The target is the HAD hydrolase-like protein of Neisseria gonorrhoeae.

Target sequence: MTPPKLIIFDWDGTLADTTQPIIDTMRRSFAECGFPPPEAERVRSLIGYSLPEIIRALLEMPSEAAVADIARTYSAHYLNPNNRNMTLFPDAPPCLDKLKAQGFRLAVATGKGRAGLDNAISQTATGGYWLP

Starting minibinder sequence: GKLEAYVAFRRSKGELPFVELKVDDEDKDPESKKIELKLVKPVKLTKKDKERLKKVFKKVFKFLKERFGIKASEKIIDEKVDELNN

All structures and changes in binding described here are computed, and none has been measured.

## Step 1: K55R

The starting design is the first reference, the design against which a swap is judged. Its helical K55 hydrogen-bonds to the backbone of target S45 and rests against Y49. Carrying K55R, the predicted complex appears about as stable as the reference, which is retained. The arginine finds no lasting partner, suggesting that the lysine's contacts contribute little in this setting.

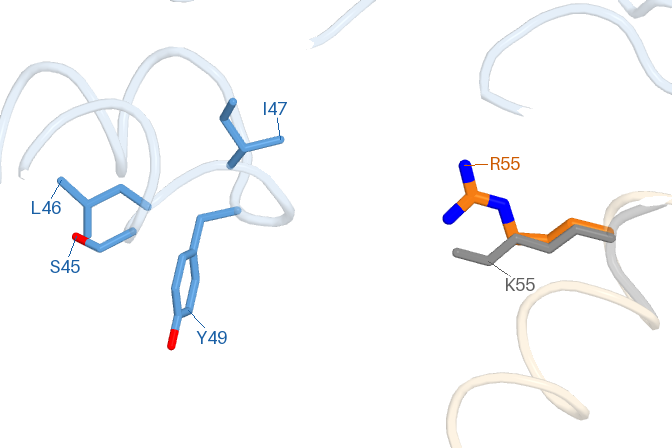
K55R beside target S45, L46, I47 and Y49, with the old side chain in gray, the new one in orange and target residues in blue. Only one of the repeated predictions is pictured each time, with dashes for its possible hydrogen bonds; the text counts only contacts that most of the models share.

## Step 2: K48E

Binder K48, in the same helix, has no persistent contact with the target. The binder bearing K48E is predicted to stick about as well as the reference, and the swap is set aside. The glutamate also stays clear of the target, which probably makes the charge reversal harmless, although binder R52 stops resting on target G13.

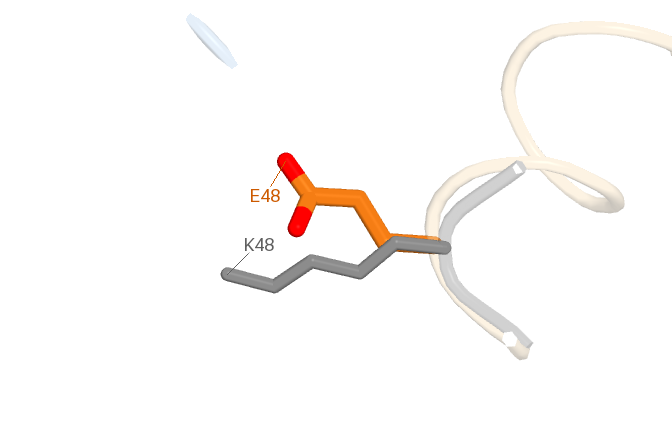
K48E, with no target residue near enough to be drawn.

## Step 3: E4D

E4, in the binder's first strand, forms a salt bridge with target K5. After E4D, predicted affinity holds, and the reference is unchanged. Aspartate keeps the bridge and lies against K5, so the shorter acid seems an adequate substitute. Elsewhere, binder R67 comes near the similarly charged target R105.

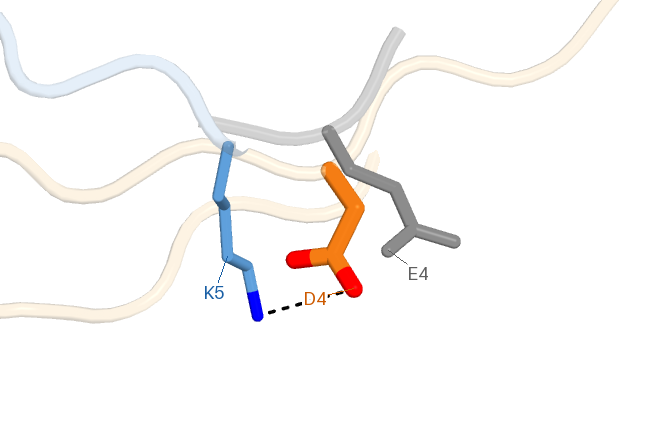
E4D beside target K5.

## Step 4: R10H

The binder's loop residue R10 hydrogen-bonds with target T14, lies against T14 and F89, and forms a salt bridge with D91. R10H probably leaves the binder holding the target less tightly in the prediction, and is rejected. Histidine touches G13 and T14 and keeps the bond from its own backbone to T14, but loses F89, D91 and the bond to the T14 backbone. Shorter and mostly uncharged, it seems unable to reproduce arginine's reach. Binder F18, R67 and F68 also lose contacts.

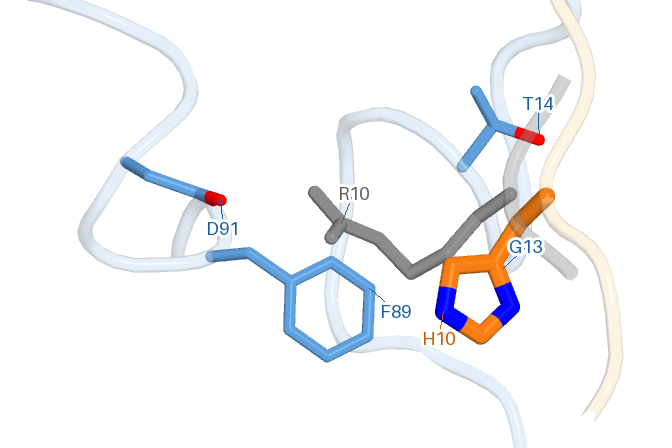
R10H among target G13, T14, F89 and D91.

## Step 5: F63Y

F63 extends from the binder's helix onto target strand residues I8 and A107. With F63Y, the modelled complex appears as stable as the reference, so phenylalanine stays. Tyrosine covers the same residues, suggesting that the ring matters more than the added hydroxyl. Binder E20 loses its salt bridge to target K5, and R52 its packing on G13, without evident cost.

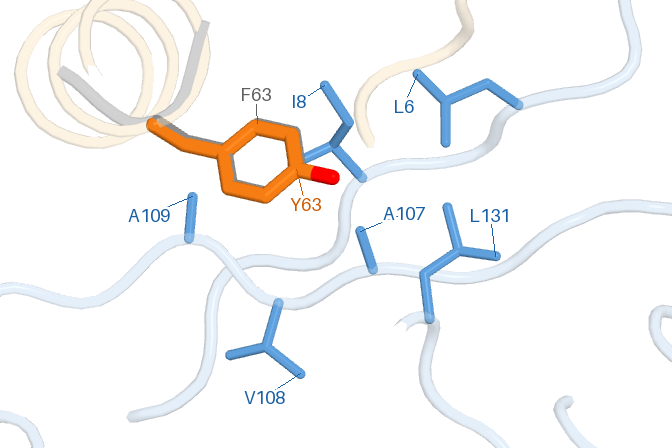
F63Y near target L6, I8, A107 and A109.

## Step 6: K59N

The binder's helical K59 forms a salt bridge with target D10 and lies along G48, A109, T110 and G111. The binder bearing K59N is predicted to stick better and becomes the reference. Asparagine hydrogen-bonds to the G48 backbone and remains against A109 and T110, while the D10 bridge disappears, as does that between binder E20 and target K5. A compact, neutral amide may suit this site because burying a lysine's charge can cost more than its salt bridge repays.

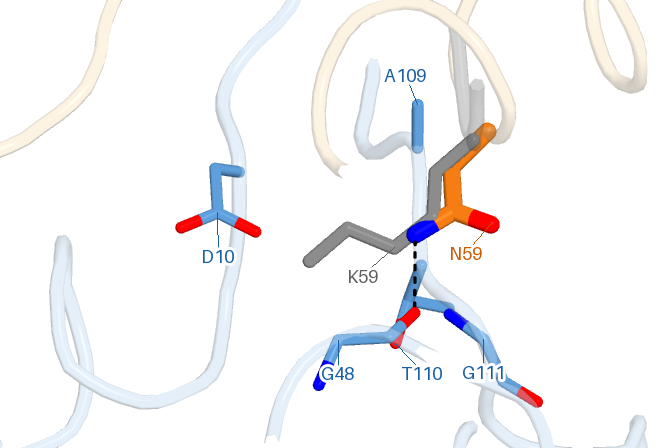
K59N among target D10, G48, A109, T110 and G111.

## Step 7: A8G

A8, in the binder's first strand, pairs through its backbone with target I8 and D10 and touches F9. Expected affinity holds under A8G, which is not adopted. Glycine preserves the pairing, which requires no side chain and is probably this position's main contribution. Binder L16 now meets F9 in its place, while F18 leaves target L99.

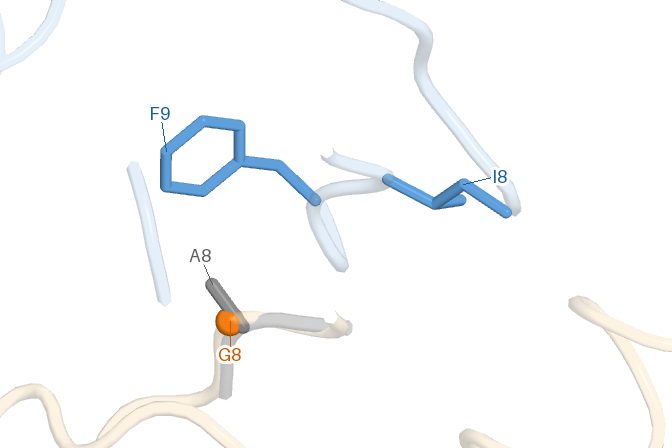
A8G beside target I8 and F9.

## Step 8: V60L and L64M

In the binder's helix, V60 sits against target I8 and A109, and L64 only grazes I8. Together, V60L and L64M probably weaken binding, according to the prediction, and both are discarded. L60 retains only I8, M64 has no lasting partner, and binder F63 loses I8 and A107, although K55 gains target G48. The larger leucine may crowd the helix away from the target's strands, but the effects of the swaps cannot be separated.

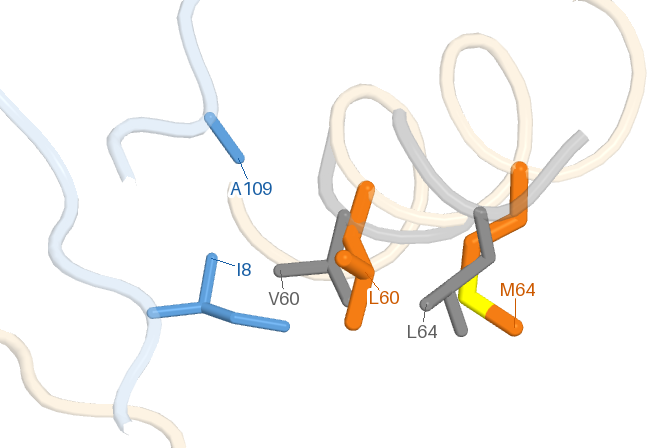
V60L and L64M near target I8 and A109.

## Step 9: K55H

In the current reference, binder K55 hydrogen-bonds to the backbone of target S45 and I47 and rests on I47 and Y49. Carrying K55H, the computed complex appears less stable, so lysine remains. Histidine engages only Y49, through packing and a hydrogen bond. Binder R52 also loses its bond to target G13, while E20 regains K5. A short ring may fit poorly beside this stretch of backbone, though lost bonds alone are an incomplete explanation, since step 1 shed the S45 bond harmlessly.

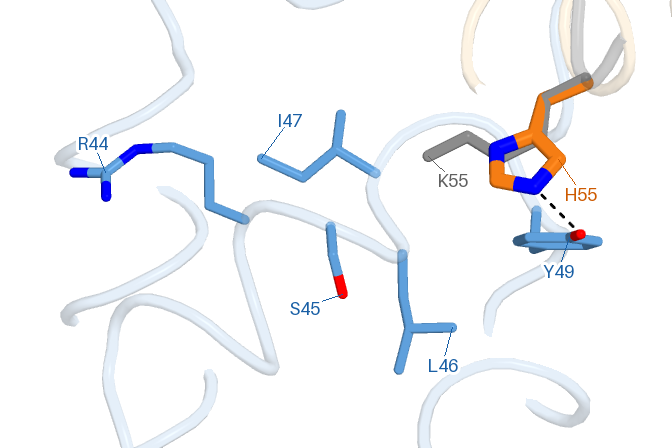
K55H beside target S45, I47 and Y49.

## Step 10: A5M

A5, in the binder's first strand, touches target L6. The binder bearing A5M is expected to stick as well as the reference, which stands. Methionine likewise touches only L6, so its extra length apparently finds little useful surface to cover.

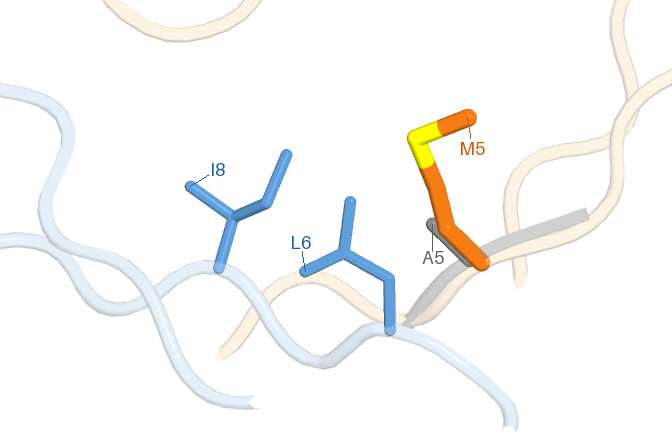
A5M near target L6 and I8.

## Step 11: R52M

The binder's helical R52 forms a salt bridge with target D10, hydrogen-bonds to T14 and the backbone of D12 and G13, and lies against G13. Following R52M, predicted affinity holds, and arginine is kept. Methionine makes no lasting contact, so the contacts do not explain the result. Possibly the arginine's polar bonds only offset the cost of removing these groups from water.

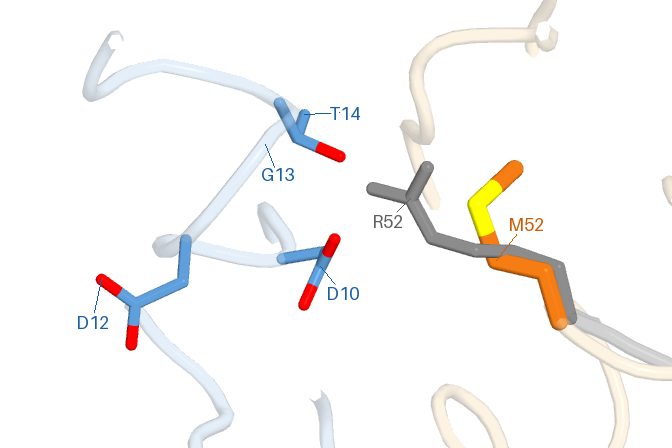
R52M near target D10, D12, G13 and T14.

## Step 12: R10H

R10H is now tested in the reference containing N59, where binder R10 still engages target T14, F89 and D91. The swap is again predicted to loosen binding and is rejected. Histidine stays at G13 and T14, while binder Y6 loses target F104, and F18 loses F9 and L99. The repeated result suggests that arginine both binds directly and helps seat the neighboring strands.

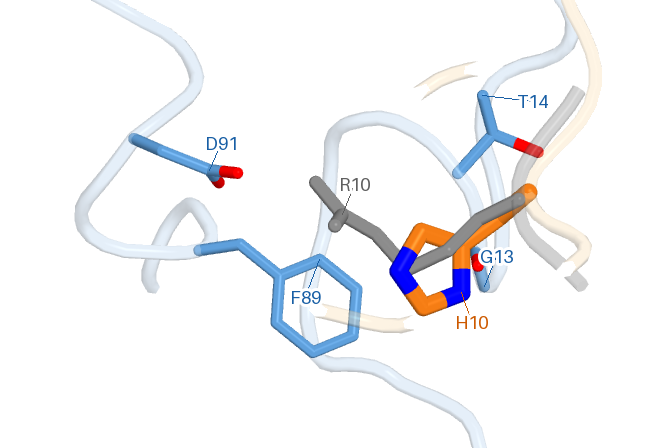
R10H with target G13, T14, F89 and D91.

## Step 13: K55R and L84I

Binder K55 contacts target S45, I47 and Y49, whereas L84, in a loop near the binder's end, has no steady partner. Carrying K55R and L84I, the predicted complex appears more stable, and this design becomes the reference. R55 keeps the hydrogen bonds to the S45 and I47 backbone and lies along L46, G48 and Y49, while I84 remains off the interface. Arginine's broad tip may fit this stretch well once N59 is present. However, K55R alone made no difference in step 1, and an indirect effect of L84I is possible, so neither swap can be credited individually.

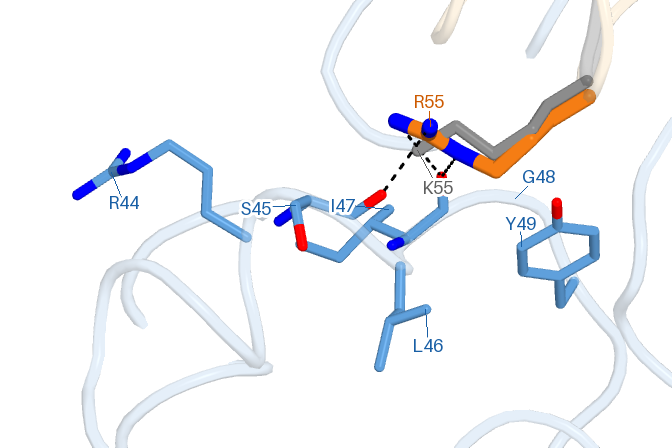
K55R beside target S45, L46, I47, G48 and Y49.

## Step 14: L16V and F18V

The binder's loop residue L16 brushes target T14 and C95, and F18, in its second strand, covers I7, F9 and L99. With L16V and F18V, predicted binding is probably just as tight, and the reference is unchanged. Neither valine keeps a steady contact, and binder Y6, K58 and R67 lose contacts too. These losses leave the outcome unexplained, though they suggest that the F18 patch is dispensable here.

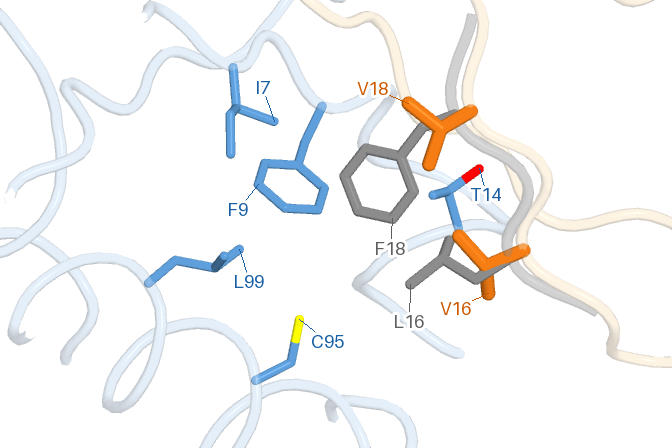
L16V and F18V near target I7, F9, T14, C95 and L99.

## Step 15: K33M and N59A

Binder K33 lies in a loop without a steady target contact, while N59 hydrogen-bonds to the backbone of target G48 and touches A109 and T110. The binder bearing K33M and N59A is predicted to stick worse, and neither swap is kept. M33 stays off the interface, and A59 retains the packing but loses the hydrogen bond. That loss is the likeliest cause, consistent with step 6, although K33M may contribute.

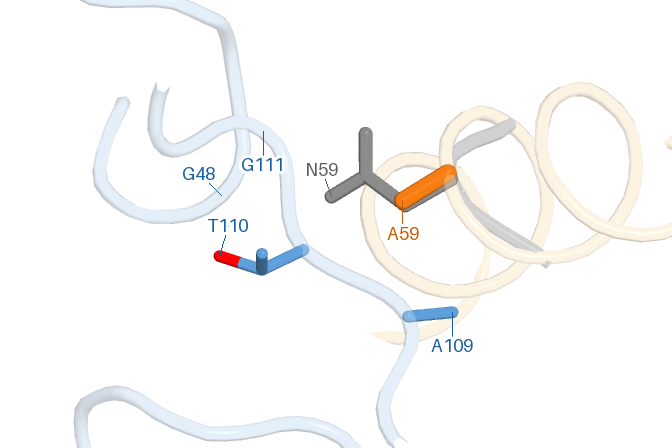
N59A among target G48, A109, T110 and G111.

## Step 16: A5F and A8M

In the binder's first strand, A5 touches target L6, and A8 touches F9 while pairing with I8 and D10. As a result of A5F and A8M, computed affinity is essentially unchanged, and both alanines stay. F5 adds target I8, M8 adds I7 and C95 with its pairing intact, and binder F63 gains L6. However, binder F18 loses F9 and V60 loses A109, so the added bulk may merely redistribute the packing.

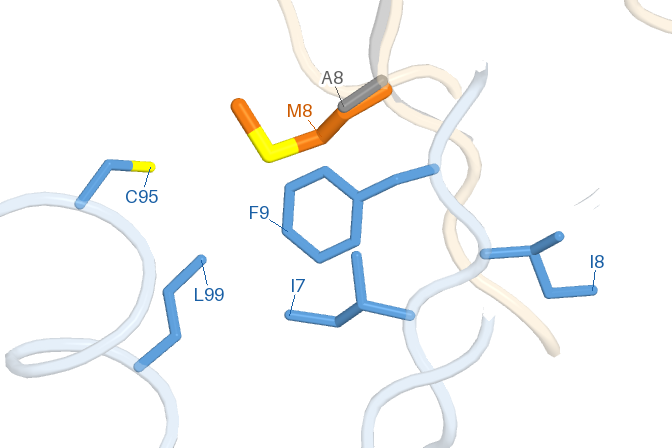
A8M among target I7, I8, F9, C95 and L99.

## The resulting design

The best design is the reference from step 13, carrying K59N, K55R and L84I. It is predicted to bind far better than the starting design, with a confidently modelled interface.

Final sequence: GKLEAYVAFRRSKGELPFVELKVDDEDKDPESKKIELKLVKPVKLTKKDKERLKRVFKNVFKFLKERFGIKASEKIIDEKVDEINN

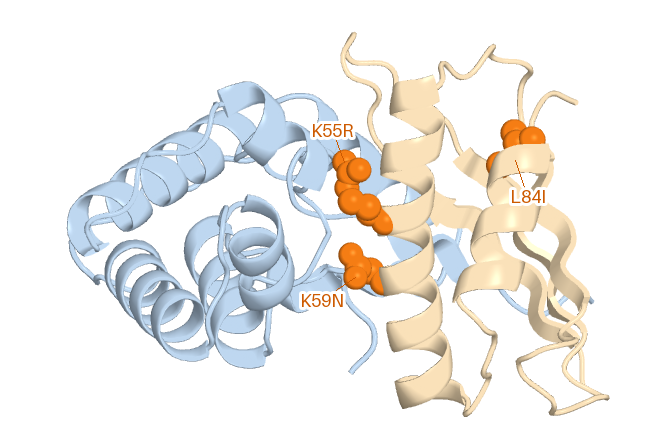
The whole final complex, with the target in pale blue, the binder in pale orange and side chains that differ from the start as orange spheres.

## What the target asks of a binder

The predictions favor a binder strand paired through positions 6 and 8 with the backbone of target L6, I8 and D10, followed by a long, positive R10 reaching T14, F89 and D91. Along the helix, they favor a small amide at 59 bonded to target G48, with arginine at 55, in the company of I84, beside S45 to Y49. Compact V60 and an aromatic ring at 63 cover target I8, A109 and A107.

The binder changes to avoid are histidine at 10 or 55, a return to lysine at 59, and the pairs V60L with L64M and K33M with N59A. Positions 4, 5, 8, 16, 18, 48 and 52 tolerate the swaps tried, and neither extra bulk on the first strand nor the polar network of R52 brings a clear predicted advantage.